# Substitutions in a minibinder against a GNAT family N-acetyltransferase

The target was a GNAT family N-acetyltransferase from Actinomycetes.

Target sequence: MPQQTTELRTASFADLNARTLHDLLKLRIDVFVVEQNCPYPELDGRDVEPGTRHVWLTDGGAPLAYLRILADPDGVARIGRVVVAPAARGGGHAGRLMTAALEVVGNRQCVLDAQSHLVAFYTRHGFTVSGPEYVEDGIPHTPMRREAIDG

Starting binder sequence: MSLEEKLYEVVKNPKSLDEAVENMASEVFEHLRENRMDLDDKLRQRLKKVLYEFYGAYMPKLRPELTKDEFIEEFSRRLFNLVEEMFLSLSPNQ

Computed backbone of the complex, before any changes:
């Protein structure tokens, strides 16, 4: 199996240059809208919030994997838009990305709405189920939470 | 028998690419069902497509005498990463 040299990047909206922002949004839209054949307004206005952090992996070219961390009320971090580029799948990038994201989250409580068949993935990163399952767009989702860490 | 061991048995002596993929898919679907994840037909076909692409891309690179331990350490881990990362593509986790 080939070993890839990948680098973690993180930035606020204000620190992203236009090319990087384009490439990150292209990855999200190529997967969530095009690959999934699911037309919807993927740009929801939260990418530009001052508290939002963009986290991605790159090998010097286009991004391989991405997520965003939103600043929800009461100091809660929310992870969403977790994606791995189709050609990069299989390399363990999602796990590496999650580890890096939780370093950015720091001691804050962190929440996400996991697809229910991925609960085991998020449990390995310290999340626990925090609410009842629900269905969105035909896919069951389970709210999950990682408690704040007292330092 | 763990899922990894079942997958090894499926891939070590396949009669054809189609047989290997169908048998891998069957083991993965059963594992998911046992863990209360019942995929609809659309997701099942997408998983099969991913398994075809994965098997075709990686099996020619493996040694003909693939041992169980080498399979579990290298092949199974990459397959499970592939499946997890494919599932992440299904929803933006809003």
């Amino acid at each position: 199996m080939p070993q890839q040299t990948t680098e973690l990047r993180t930035a606020s909206f204000a620190d992203l240059n236009a090319r990087t922002l384009h490439d990150l949004l292209k990855l999200r839209i190529d997967v969530f809208v095009v690959e999934q054949n699911c037309p919807y307004p993927e740009l929801d206005g939260r990418d530009v919030e001052p508290g939002t952090r963009h986290v991605w992996l790159t090998d010097g070219g286009a991004p391989l994997a991405y997520l965003r961390i939103l600043a929800d009320p009461d100091g809660v971090a929310r992870i969403g838009r977790v994606v791995v580029a189709p050609a990069a799948r299989g390399g363990g990038h999602a796990g590496r990305l999650m580890t890096a994201a939780l370093e950015v989250v720091g001691n804050r409580q962190c929440v996400l709405d996991a697809q229910s068949h991925l609960v085991a993935f998020y449990t390995r990163h310290g999340f626990t189920v925090s609410g009842p399952e629900y269905v969105e767009d035909g896919i069951p989702h389970t709210p999950m939470r990682r408690e704040a860490i007292d330092g | 028998m763990s899922l990894e061991e079942k997958l090894y048995e499926v891939v070590k002596n396949p009669k054809s690419l189609d047989e290997a993929v169908e048998n891998m898919a069957s083991e993965v679907f059963e594992h998911l069902r046992e863990n209360r994840m019942d995929l609809d037909d659309k997701l099942r076909q997408r998983l099969k497509k991913v398994l075809y692409e994965f098997y075709g891309a990686y099996m020619p690179k493996l040694r003909p005498e693939l041992t169980k331990d080498e399979f579990i350490e290298e092949f199974s881990r990459r397959l499970f990463n592939l499946v997890e990362e494919m599932f992440l593509s299904l929803s933006p986790n809003q």

All structures and binding outcomes were predicted from modelled complexes, not measured.

## Trial 1: E84→Q/N93→L

The predicted grip of the E84→Q/N93→L variant loosened greatly relative to the starting sequence, which remained the working design. Binder E84, in helix 4, had formed a salt bridge with target R124, and loop residue N93 had hydrogen-bonded to target Y122. The variant could not be placed reliably, but losing the charge or the polar amide may have mattered.

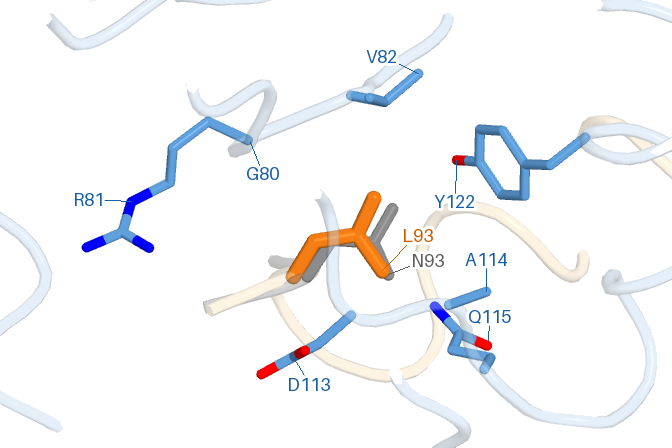
N93→L near target R81, Q115 and Y122, with the old side chain gray, the new one orange and target residues blue. Only one of the repeated predictions is pictured each time, with dashes for its possible hydrogen bonds; the text counts only contacts that most of the models share.

## Trial 2: D38→E/L82→M

The modelled interface after D38→E/L82→M was about as stable as before, and the working design was unchanged. Neither acid at binder loop position 38 made a lasting target contact. In helix 4, leucine 82 had rested against target R89 and G90, whereas methionine kept only G90.

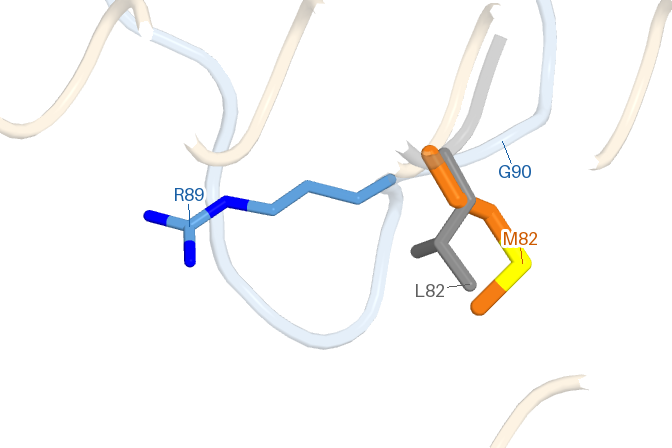
L82→M beside target R89 and G90.

## Trial 3: R78→K/P92→R

The substitution set R78→K/P92→R was predicted to underperform the working design. Binder R78 had only grazed target G90, but P92, in the C-terminal tail, had lain against target F32 and R81 and shared a backbone hydrogen bond with the latter. No dependable pose emerged; proline's rigidity may have helped position the tail.

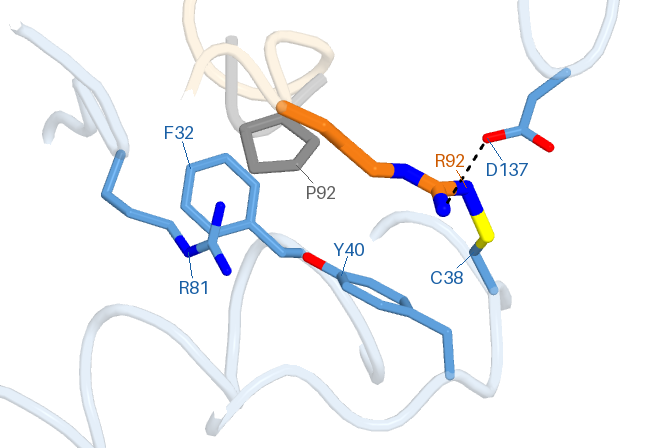
P92→R near target F32, Y40 and R81.

## Trial 4: R78→Y/F87→I

The model suggested that R78→Y/F87→I lowered affinity. Binder F87 had packed against target H117 and L118, with its backbone bonded to target Q115. The variant's placement was uncertain. A β-branched isoleucine may have suited helix 4 poorly, although the tyrosine could also have contributed.

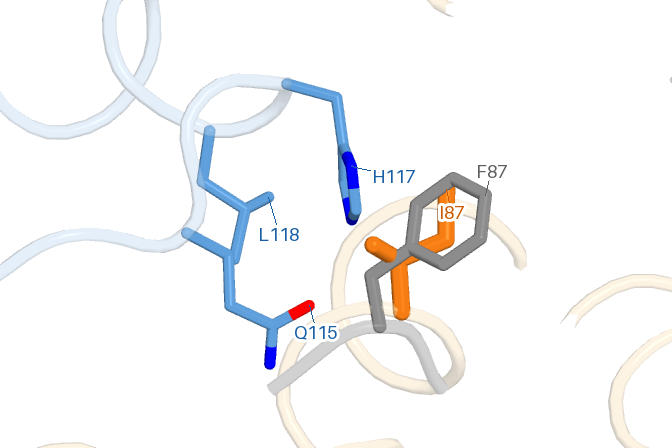
F87→I beside target Q115, H117 and L118.

## Trial 5: M37→S/E74→M/S91→K

With M37→S/E74→M/S91→K, the computed grip loosened sharply. Binder loop residue M37 had touched target H117, tail residue S91 had hydrogen-bonded to target H141, and E74 had no steady partner. Shortening residue 37 or enlarging residue 91 might have disrupted these contacts, but no convincing pose was available to confirm either.

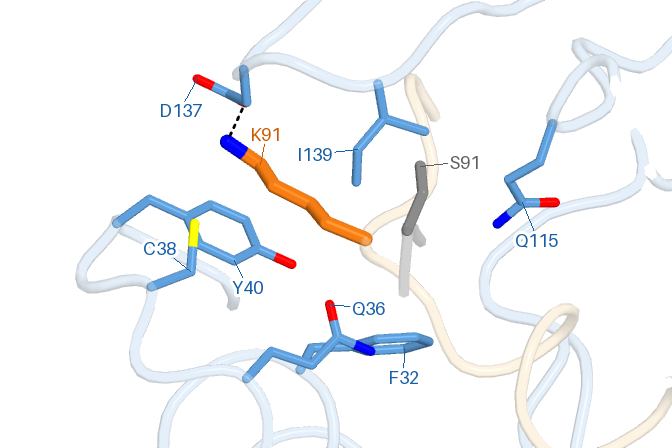
S91→K near target Q36, Q115 and D137.

## Trial 6: F87→M/L88→M

After F87→M/L88→M, the interface was predicted to be more stable, and this variant became the working design. Binder L88 had contacted target V82 and L118; M88 reached target A94, L118 and F121 and added a backbone hydrogen bond to Q115. Binder M87 preserved the contacts with target Q115 and H117. Flexible methionines may have fitted helix 4 more closely to this largely nonpolar surface, though neither was tested alone.

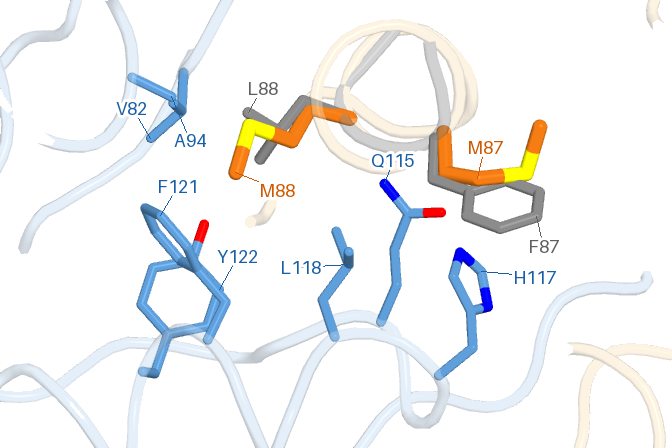
F87→M/L88→M among target A94, Q115, H117, L118 and F121.

## Trial 7: M37→A/E85→Y

In the predictions, M37→A/E85→Y fell far short of the working design. Binder E85 had hydrogen-bonded to the backbone of target G90, G92, H93 and A94, where a loop enters a helix. Such sites often cradle an anion with their NH groups, a role tyrosine would fill poorly. Alanine may also have lost the contact with target H117, but the pose was unresolved.

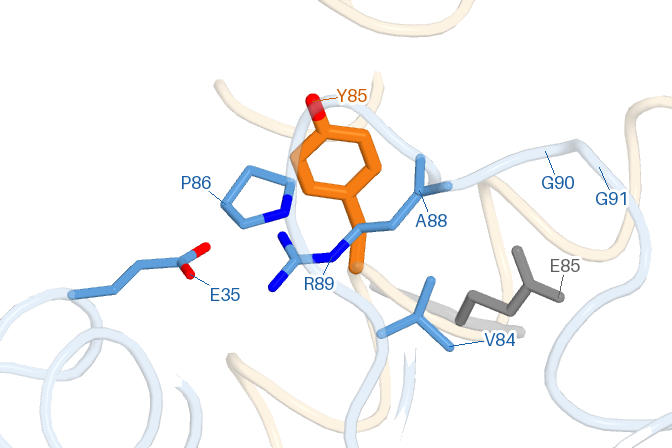
E85→Y laid onto the earlier design's pose, near target V84, R89 and G90.

## Trial 8: M86→W/N93→H

Modelling indicated that M86→W/N93→H raised affinity, and both substitutions were carried forward. In the preceding design, binder N93 had hydrogen-bonded to target E136. Histidine instead packed against target E136 and H141, perhaps giving the tail broader support on these strands. Binder W86 only brushed target E35 and R89, much as methionine had brushed R89, but a contribution from it could not be excluded.

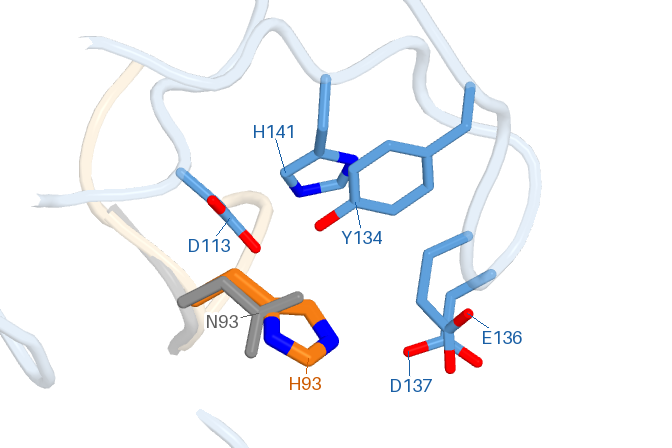
N93→H near target D113, E136 and H141.

## Trial 9: N81→D/E85→Q

The N81→D/E85→Q variant was expected to grip the target more loosely. Binder Q85 kept the hydrogen bond to the backbone of target G90 but lost those to target G92, H93 and A94. Binder D81 bonded to the backbone of target G92, yet an acid one helical turn away apparently did not replace the glutamate.

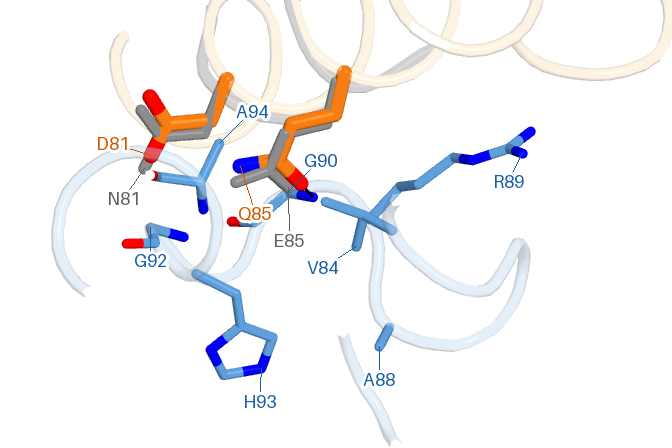
N81→D/E85→Q beside target G90, G92, H93 and A94.

## Trial 10: E84→R/L90→V

The computed interface was less stable after E84→R/L90→V. Binder R84 still lay against target L118 and F121, but the salt bridge with target R124 gave way to neighbouring positive charges. That repulsion plausibly outweighed the closer packing of binder V90 against target Q36 and I139.

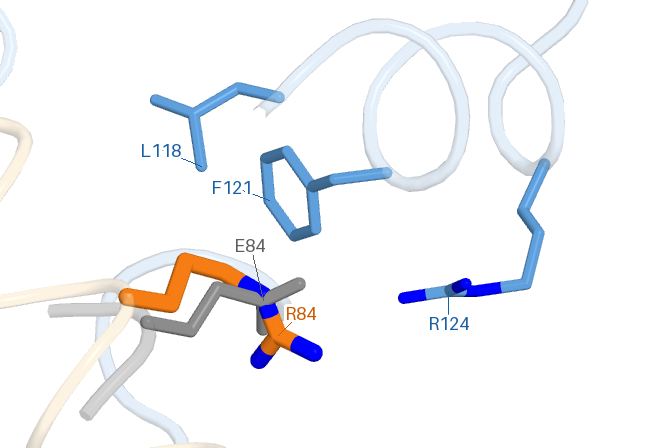
E84→R beside target L118, F121 and R124.

## Trial 11: L32→F/R36→H/L82→F

The set L32→F/R36→H/L82→F outperformed the working design in the predictions and replaced it. Binder F32, in helix 2, reached target H117, where leucine had made no steady contact, and binder M37 gained target S116. Binder F82 stayed against target R89, while H36 had no regular partner. Aromatic rings can pack well against histidine and arginine, although no single substitution could be credited.

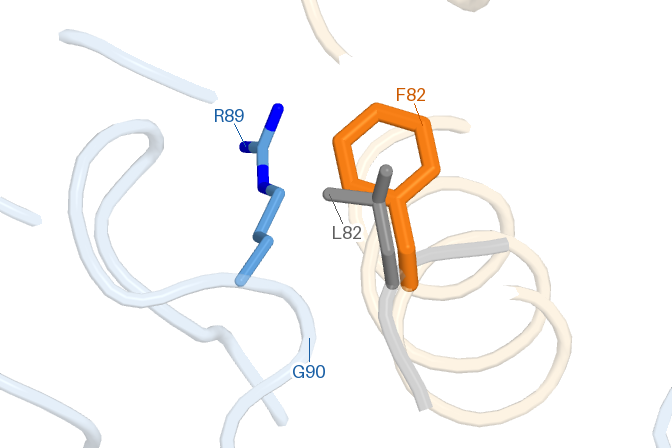
L82→F beside target R89 and G90.

## Trial 12: M37→F/Y55→M

According to the model, M37→F/Y55→M left affinity lower than before. Binder F37 retained target S116 and H117 and added P140, while position 55, in helix 3, had no persistent target contact in either form. The contacts did not explain the decline.

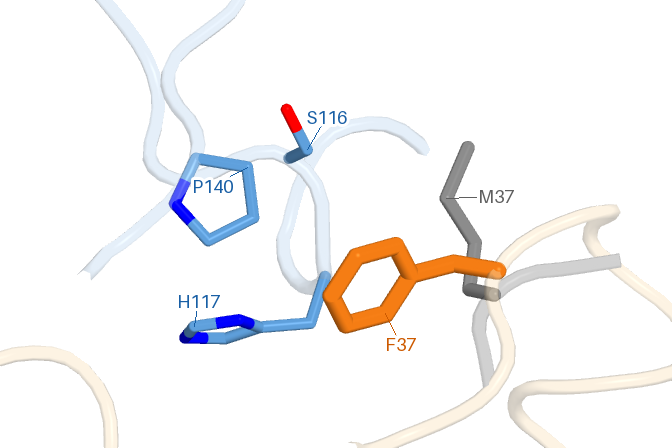
M37→F near target S116, H117 and P140.

## Trial 13: M37→F/L39→P/F80→L

The predicted grip slackened greatly with M37→F/L39→P/F80→L. Binder F37 extended to target I139 and P140, residue 39 shifted from target H117 to S116, and L80 skimmed target R124. Elsewhere, binder R46 and N81 lost hydrogen bonds to target Q36 and G90, respectively. Proline may have reshaped the loop, or the smaller residue 80 may have disturbed the binder's own packing.

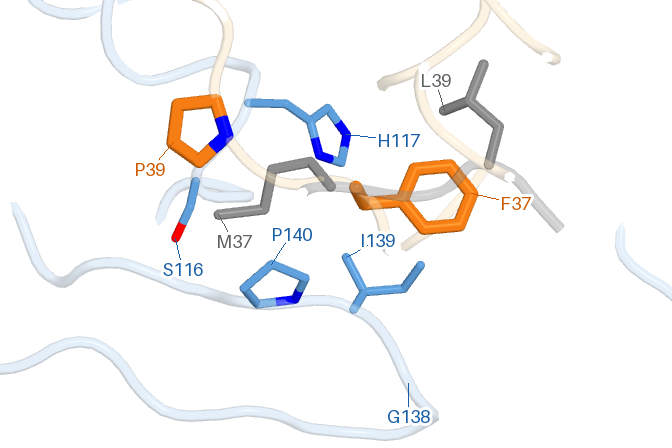
M37→F/L39→P near target S116, H117, I139 and P140, with the old binder laid onto the new pose.

## Trial 14: R78→F/S91→F

The interface modelled after R78→F/S91→F was far less stable. Binder residue 78 still touched target G90. Binder F91 met target D113, Q115 and H141 but lacked serine's hydrogen bond to H141, and neighbouring P92 lost packing and a backbone hydrogen bond with target R81. The bulky ring may have displaced the tail.

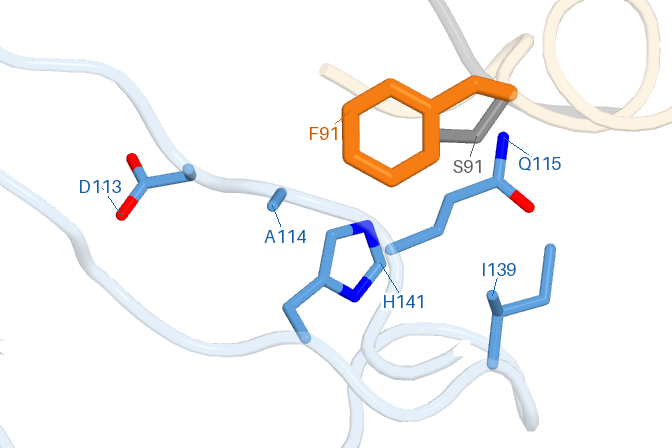
S91→F among target D113, Q115 and H141.

## Trial 15: L39→A/S89→M

The pair L39→A/S89→M was computed to underperform the working design by a wide margin. Binder L39 had leaned on target H117, and S89, at the end of helix 4, had hydrogen-bonded to target Q36. Alanine offers less surface and methionine lacks a hydroxyl, but without a trustworthy pose either explanation remained tentative.

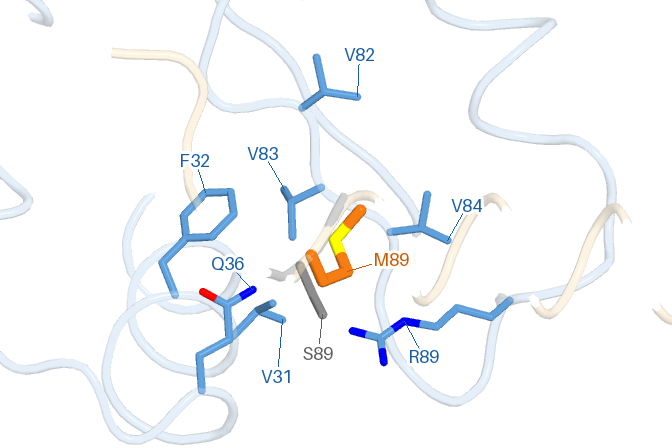
S89→M near target F32, Q36 and V84.

## Trial 16: E85→S/H93→N

The model suggested much lower affinity after E85→S/H93→N. Binder S85 still touched target V84 and R89 but made none of glutamate's hydrogen bonds to the target backbone, presumably being too short and uncharged. Reverting binder residue 93 to asparagine also exchanged packing against target E136 and H141 for glancing contacts.

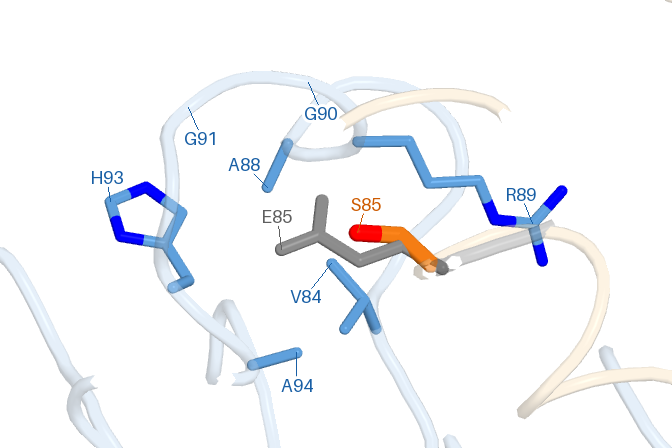
E85→S near target V84, R89, G90 and A94.

## Trial 17: L43→F/E84→G

The expected grip of the L43→F/E84→G variant was far looser. Binder L43, in helix 3, had scarcely reached target H117. Glycine removed the side chain that had paired with target R124 and covered L118 and F121, and it may also have destabilized helix 4. The variant's own contacts could not be assigned reliably.

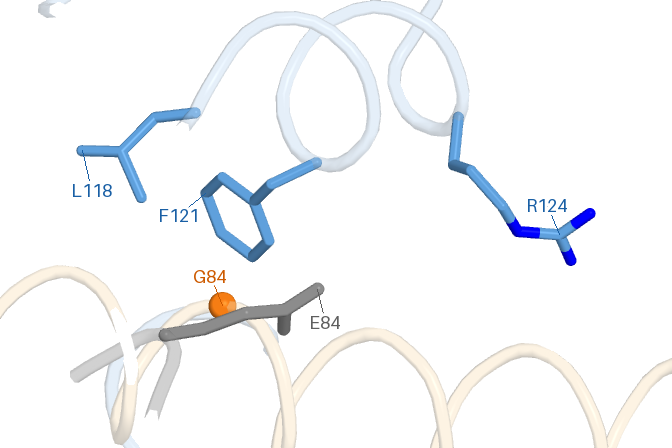
E84→G beside target L118, F121 and R124.

## Final design and target preferences

The best design came from trial 11 and carried L32→F/R36→H/L82→F/M86→W/F87→M/L88→M/N93→H. It was predicted to bind far better than the starting design, with a confidently modelled interface.

Final binder sequence: MSLEEKLYEVVKNPKSLDEAVENMASEVFEHFRENHMDLDDKLRQRLKKVLYEFYGAYMPKLRPELTKDEFIEEFSRRLFNFVEEWMMSLSPHQ

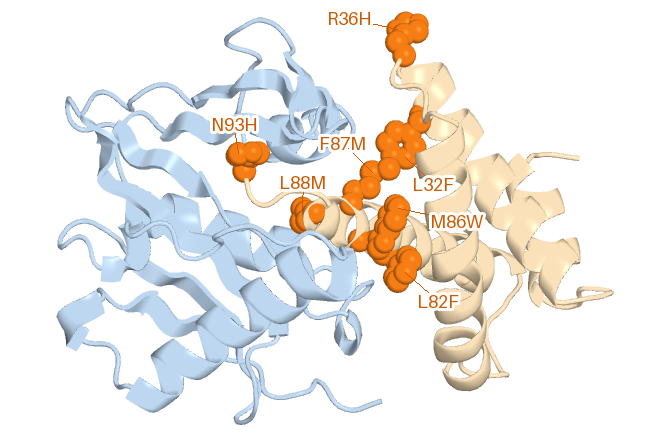
The final complex, with the target pale blue, the binder pale orange and side chains that differ from the start as orange spheres.

Because substitutions were always combined, preferences at single positions remained inferences. The predictions favored an interface carried by binder helix 4, with glutamate at 85 to engage the backbone of target G90 and G92–A94, and glutamate at 84 to pair with target R124. They also favored methionines at 87 and 88 against the surface around target L118, and serine at 89 to bond with target Q36.

In the binder's tail, the preferred residues were a small hydrogen-bonding serine at 91, proline at 92 against target R81, and histidine at 93 beside target E136 and H141. Hydrophobic binder residues F32, M37 and L39 formed a further patch around target H117.

The predictions disfavored variants that removed either negative charge at binder 84 or 85, put large side chains at 89 or 91, or replaced M37, L39 or P92, even when new contacts appeared.